The target is a lipoprotein from Saccharospirillaceae.

Target sequence: MKNFMTLILCTIAFAGCANNSVKDDPLASFHASKPASILVLPVVNKSVDVMAGSSVLTTLPQLLGERGYYVFPVHTVKTLLEMEGLYEAQRVHEQPVETLASLFGADAILYVTVHSWTSKYVLIQTTTEVDLEYIITNRVGEPLYQRRQKLRYTPDSGQSNSLLDQLIVSAISAAVERADPQYIPLTREANARAFITTSNPLPPGPYSLSYEKYYATPKAD

Starting binder sequence: MSSRKIIIIYISGSPISAEEAMEYVRNKLGKKIDYAIELEDEDGRISYKVMAKDGDTIYIYVR

This is the structural model for those sequences.
Amino acid sequence: MKNFMTLILCTIAFAGCANNSVKDDPLASFHASKPASILVLPVVNKSVDVMAGSSVLTTLPQLLGERGYYVFPVHTVKTLLEMEGLYEAQRVHEQPVETLASLFGADAILYVTVHSWTSKYVLIQTTTEVDLEYIITNRVGEPLYQRRQKLRYTPDSGQSNSLLDQLIVSAISAAVERADPQYIPLTREANARAFITTSNPLPPGPYSLSYEKYYATPKAD
Amino acid sequence: MSSRKIIIIYISGSPISAEEAMEYVRNKLGKKIDYAIELEDEDGRISYKVMAKDGDTIYIYVR
Repeated sequence: MKNFMTLILCTIAFAGCANNSVKDDPLASFHASKPASILVLPVVNKSVDVMAGSSVLTTLPQLLGERGYYVFPVHTVKTLLEMEGLYEAQRVHEQPVETLASLFGADAILYVTVHSWTSKYVLIQTTTEVDLEYIITNRVGEPLYQRRQKLRYTPDSGQSNSLLDQLIVSAISAAVERADPQYIPLTREANARAFITTSNPLPPGPYSLSYEKYYATPKAD
Repeated sequence: MSSRKIIIIYISGSPISAEEAMEYVRNKLGKKIDYAIELEDEDGRISYKVMAKDGDTIYIYVR
């Protein structure tokens, strides 16, 4: 019992002292900014699938909102940008960051680019690939958070213990039925890996129950 | 009654394919497989998220 109490006290003291070093903080600019709101811009689509940008855009607000940020509604963003004559995501991304931030009163801006949104038939299966790049800046364009996620979904071929047997069966099945690509679930997985299940996840926002604990220091009050 | 489990496996050697990852889980854990997602981390290391039909998740990290 005495060893547990000693270890607990030492752990608390070390955590308080060591964690205040800013030289090793990969998210130092984010932590200094502490944004409360995020403007998600229309998604730049560099893939051949014309639906990729809008499809990715629809997957982002819920994740960010659940992380504790205010997210400007997608329809509101689209409407205001179009009133400014900005109909294309590439042109929106080319605007001065301060202009975009001021238009919405945003603390931070999320730039997302789709580099790949594609399916490939391998005789028996459809593999699906997404490659997404995420950049969050503050209102003056300083990068706060950057991630790139390339994921490749492969369904199990299922019923055969041999690839040759599977090729024969799937040639017949491919003439009758093909599996739909799993873009949206794969994109949701990419988003989760970019922001949640990574070594330095997106810090919680002020509407998260975790916000105060995350930013607290033992000496800060 | 079933609790969905997360199982973490580390293997060493040459990189493996998604199909090899699924076959590994099938043979070693006796699971029916749904799919695998190949995951590339920032260091370029490849790992796999293998989803079993019973809802279990198996992560395979290849060194």

No experimental measurements stand behind the structures or binding outcomes described here; all are predictions.

## Variant 1: I33R+Y35F+A36S

In the starting binder, the first baseline, loop residue I33 rested against target D156. On the binder's second strand, Y35 packed against target Y153 and A36 made a backbone hydrogen bond with target T154. Swapped into the baseline, I33R+Y35F+A36S impaired predicted binding and was dropped. The variant could not be placed reliably on the target, and no one mutation could be blamed.

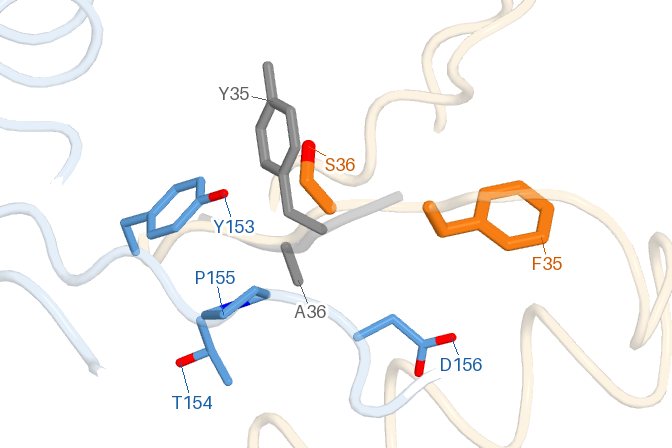
Y35F and A36S laid onto the earlier pose near target Y153 to D156, with old side chains gray, new ones orange and target residues blue. Here and below, any dashes link polar atoms that lie close in one sampled model; the text goes by what most predictions agree on, which may be fewer bonds.

## Variant 2: A18V+D34I+L39E

A18, in the binder's first helix, packed against target T154. On its second strand, D34 bonded backbone to backbone with target D156, and L39 lay against target L151 and R193. The A18V+D34I+L39E variant brought no predicted gain or loss, so the baseline stayed. I34 kept the backbone bond and E39 added a salt bridge to R193, but V18 only grazed T154 and binder M22 lost touch with target P155. Gains and losses may have cancelled.

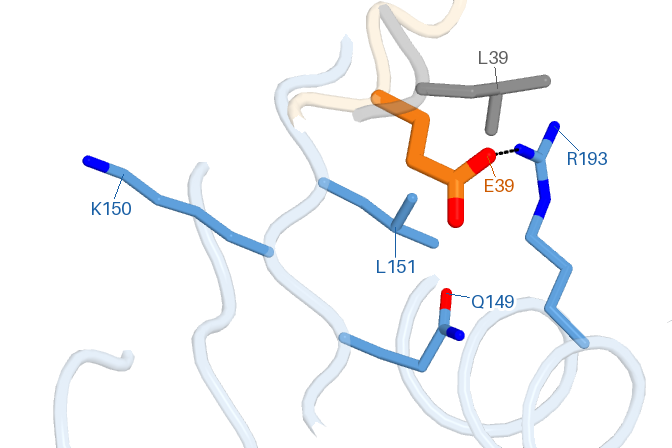
L39E beside target L151 and R193.

## Variant 3: L39K

L39K put a positive charge in place of the leucine touching target L151 and R193. Against the baseline, predicted binding was equivalent, and the mutation was not kept. K39 still touched L151 and hydrogen-bonded to target Q149, while binder I37 gained contact with target E189. Repulsion between the lysine and R193 may have offset these additions.

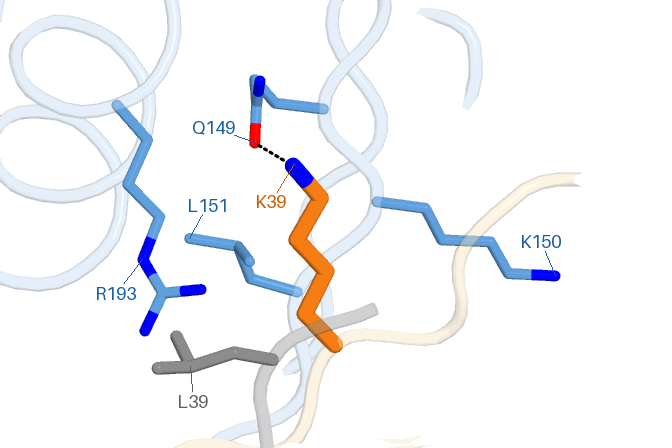
L39K near target Q149, L151 and R193.

## Variant 4: D34L

D34L replaced the aspartate whose backbone paired with target D156. Introduced into the baseline, it boosted predicted binding and was carried forward. The backbone bond persisted and no new contact appeared to explain the gain. Removing a negative charge near the acidic D156 may have helped.

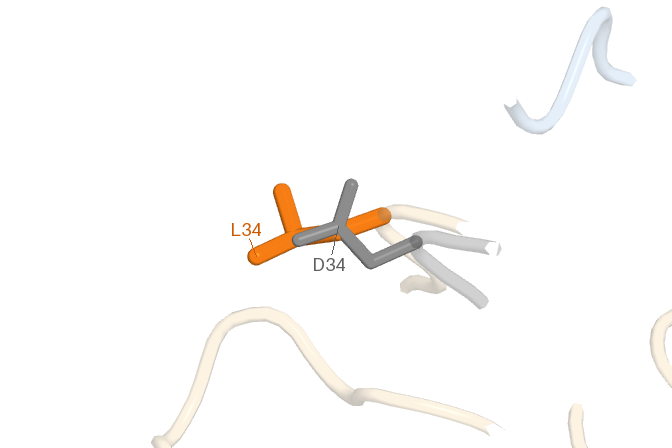
D34L, with no target residue close enough to be drawn.

## Variant 5: E40Q

Binder E40, further along the second strand, only brushed target K150. The E40Q variant was predicted to bind no better and no worse, and was set aside. Q40 lightly touched target K150 and R193, and binder E38 gained packing against target R152. The charge at this peripheral position seemed to matter little.

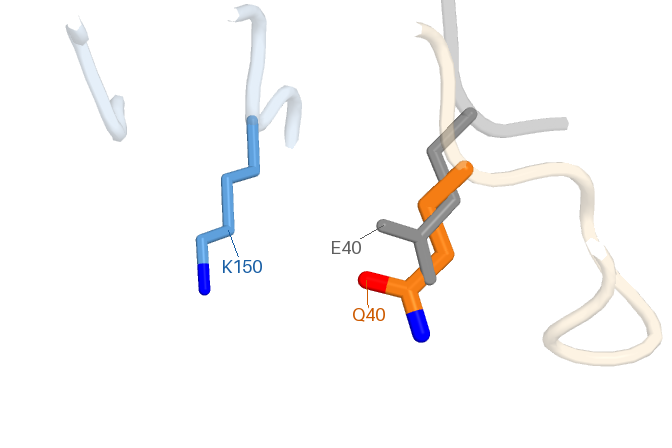
E40Q beside target K150.

## Variant 6: I37M

I37, in the middle of the binder's second strand, packed against L151 on a target strand and L186 on a target helix. Relative to the baseline, I37M came out worse in predicted binding and was dropped. No dependable bound arrangement emerged. Isoleucine is branched and favors strands, so the more flexible methionine may have supported the strand or fitted this hydrophobic patch less well.

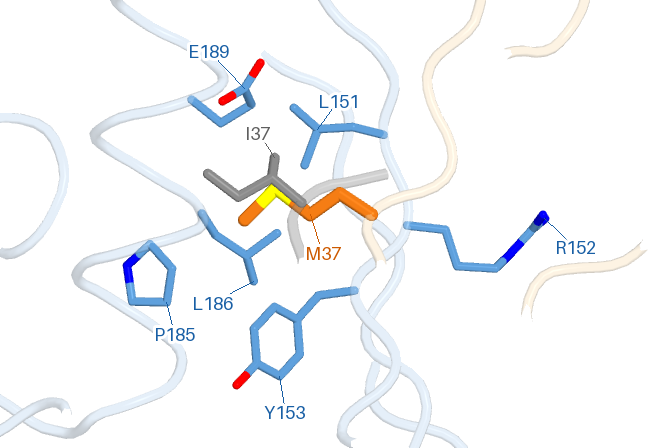
I37M among target L151, Y153, L186 and E189.

## Variant 7: M22I

M22 reached from the binder's first helix to target T154, P155 and D156. Substituted into the baseline, M22I weakened predicted binding and was discarded. The binder's placement became uncertain. A shorter, branched side chain may have been unable to lie along this stretch as methionine did.

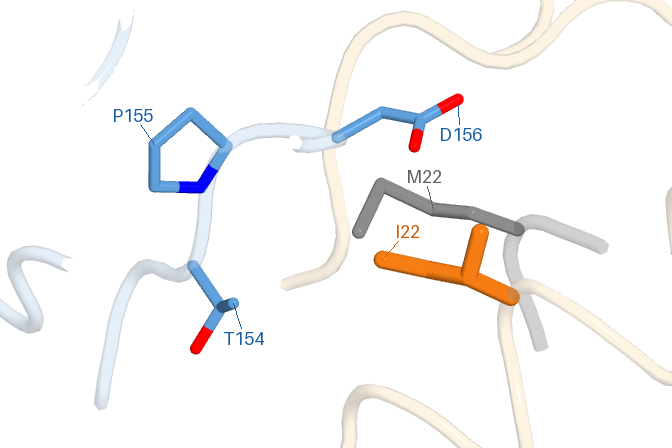
M22I facing target T154, P155 and D156.

## Variant 8: L39F

L39F offered an aromatic ring in place of the leucine against target L151 and R193. The variant was a keeper, predicted to bind far better, and became the baseline. F39 touched the same partners, while binder loop residue E42 gained hydrogen bonds to target T198 and S199. The ring probably offered a broader surface to the leucine and arginine, and may have settled the nearby loop into bonding position.

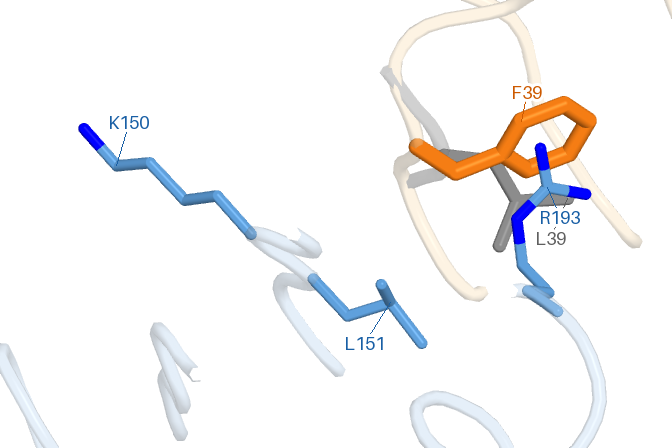
L39F beside target L151 and R193.

## Variant 9: I33N+E38D+E42T

Binder I33 touched target D156, and E42 bonded to target T198 and S199. Binder E38 held target R152 through a backbone bond, packing and a salt bridge. Compared with the baseline, I33N+E38D+E42T was far worse in predicted binding and was dropped. It yielded no trustworthy complex. Shortening both glutamates may have put their partners out of reach, but the change at position 33 could also have been responsible.

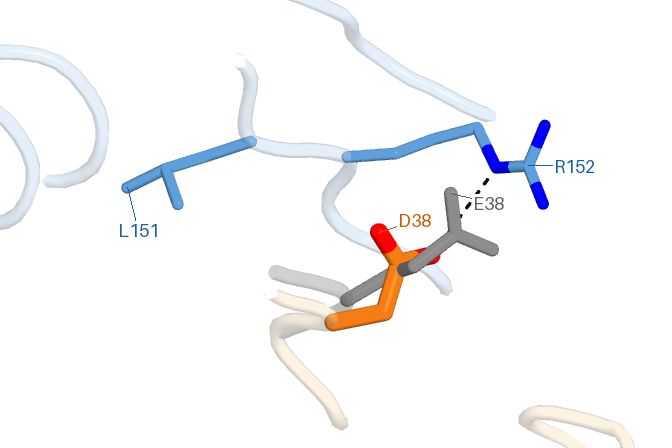
E38D near target L151 and R152.

## Variant 10: I33T+Y35L+E40D

Binder I33 and Y35 packed against target D156 and Y153 respectively, while E40 skimmed target K150 and R193. Placed in the baseline, I33T+Y35L+E40D sharply impaired predicted binding and was not kept. How the variant would sit was unclear. Lost packing at positions 33 and 35 was a plausible cause, though the mutations' effects could not be separated.

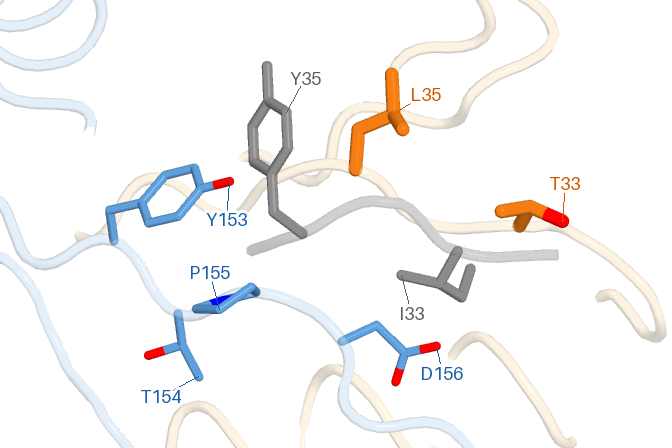
Y35L and I33T laid onto the earlier pose near target Y153 and D156.

## Variant 11: Y35R

Y35R changed only the binder tyrosine lying against target Y153. This variant was one to drop, with far weaker predicted binding. It had no convincing position on the target. A flexible, charged arginine was probably a poor substitute for ring-against-ring packing.

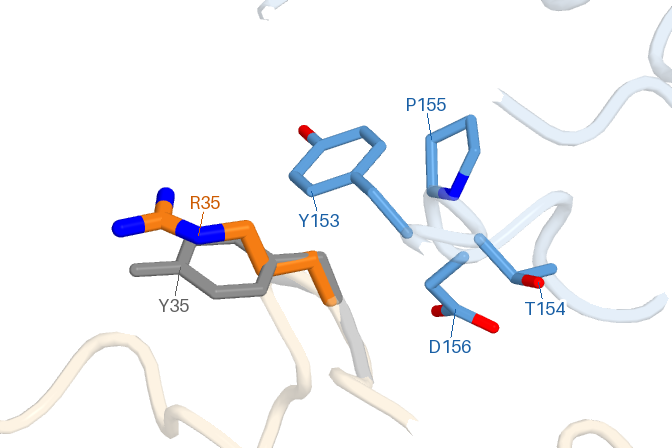
Y35R laid onto the earlier pose beside target Y153.

## Variant 12: N27M+L34D+E38S

N27, in the binder's first helix, had no lasting target contact. Binder L34 paired with the backbone of target D156, and E38 made backbone and side-chain contacts with target R152. Against the baseline, N27M+L34D+E38S was predicted to bind far worse and was rejected. M27 made no stable contact and the backbone bonds survived, but S38 lost the salt bridge and packing with R152. That loss and the return of aspartate at position 34 probably both contributed.

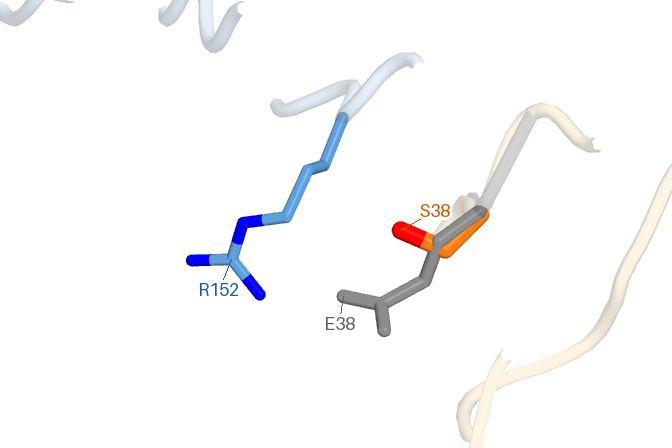
E38S beside target R152.

## Variant 13: Y35W

Y35W enlarged the binder ring that packed against target Y153. Swapped into the baseline, it left predicted binding about the same and was not adopted. W35 kept the contact, and binder I37 now touched Y153 too. Either large aromatic side chain apparently served here.

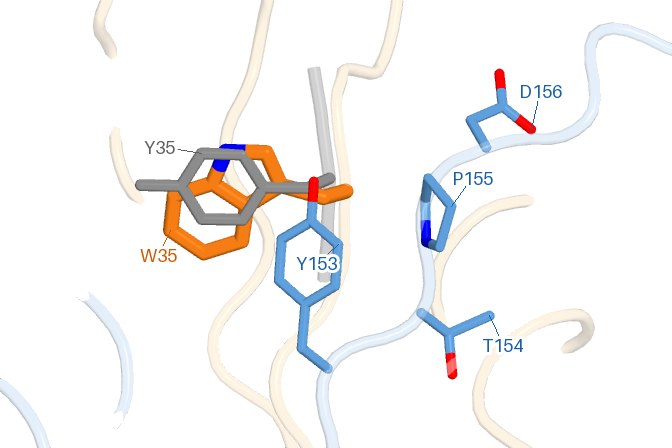
Y35W beside target Y153.

## Variant 14: I33K

I33K put a lysine in place of the loop isoleucine resting on target D156. The variant was predicted to bind far worse and was discarded. Despite the chance to pair opposite charges, no reliable complex emerged. Isoleucine's compact hydrophobic shape may have been needed for packing or for holding the loop in place.

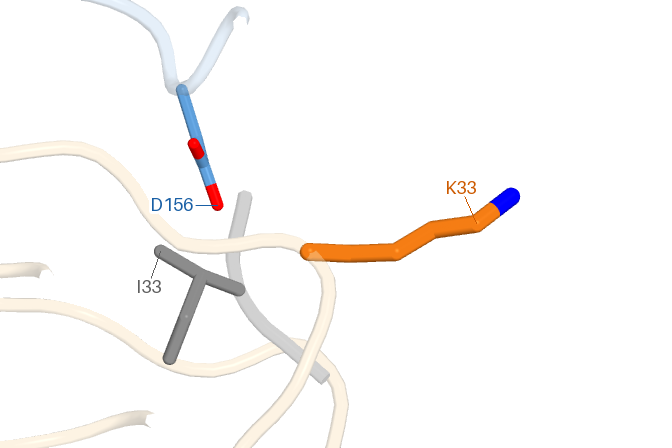
I33K near target D156.

## Variant 15: E42S

Binder E42 hydrogen-bonded to target T198 and S199, including the backbone of S199. Compared with the baseline, E42S was worse in predicted binding and was dropped. S42 held no consistent contact with the target. Serine can form hydrogen bonds, but was probably too short to reach this loop.

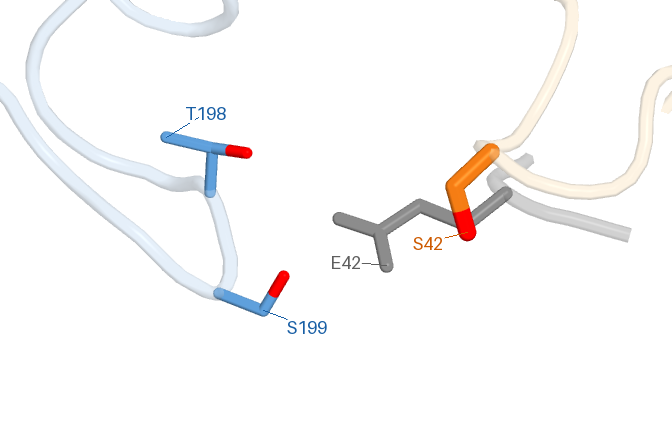
E42S near target T198 and S199.

## Variant 16: I9P+L34A+Y35W

I9, in the binder's first strand, had no regular target contact. Binder L34 paired with the backbone of target D156, and Y35 packed against target Y153. Introduced into the baseline, I9P+L34A+Y35W boosted predicted binding, and all three mutations were kept. P9 stayed out of the interface, A34 retained the backbone bond, and both W35 and binder I37 touched Y153. Y35W alone had given that same packing without a gain, so the contacts did not explain the improvement.

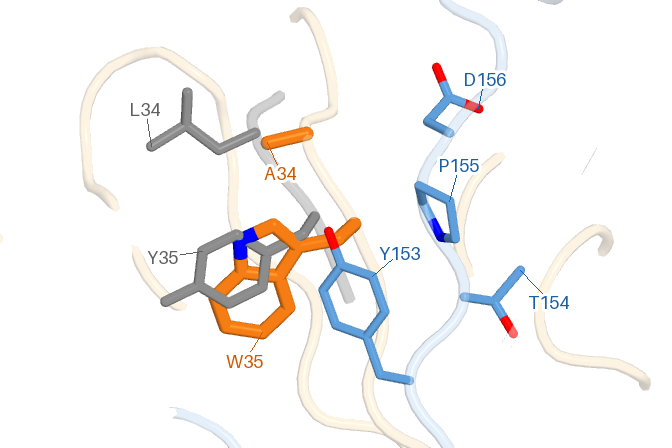
Y35W and L34A near target Y153 and D156.

## The resulting design

The best design carried I9P+D34A+Y35W+L39F relative to the start. It was predicted to bind far better than the starting binder, with a confidently modelled interface.

Final binder sequence: MSSRKIIIPYISGSPISAEEAMEYVRNKLGKKIAWAIEFEDEDGRISYKVMAKDGDTIYIYVR

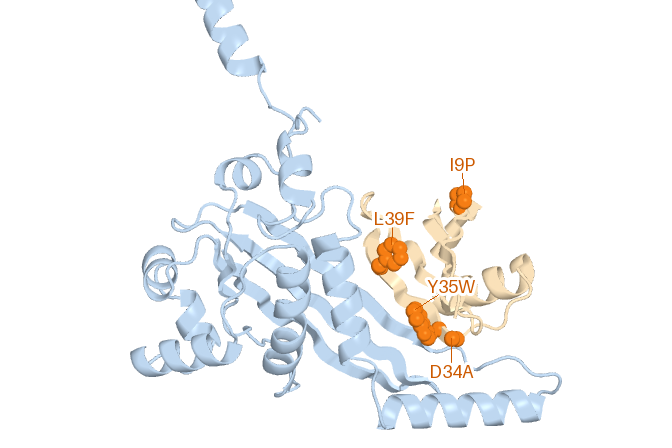
The whole final complex, with the target pale blue, the binder pale orange and side chains that differ from the start as orange spheres.

## What this target wants

The predictions favor a binder strand that pairs through the backbones of positions 34, 36 and 38 with target D156, T154 and R152. Along it, they favor tyrosine or tryptophan at 35 against target Y153, and isoleucine at 37 against target L151, Y153 and L186. Phenylalanine at 39, against target R193, gave the largest predicted gain. Position 34 suited uncharged leucine or alanine.

Around that strand, the predictions favor keeping binder I33 against target D156, M22 against target T154 and D156, and the long E42 reaching target T198 and S199. The salt bridge from binder E38 to target R152 also appeared worth keeping, although E38 was never changed alone. Those from binder R26 to target D156 and binder K49 to target E189 were present in the final design but untested.

The predictions argue against aspartate at 34, lysine at 33, arginine at 35, methionine at 37, isoleucine at 22 and serine at 42. Adding a charge to complement a target residue brought no predicted gain in these variants, whereas well-fitted packing and side chains long enough to reach their partners appeared to matter more.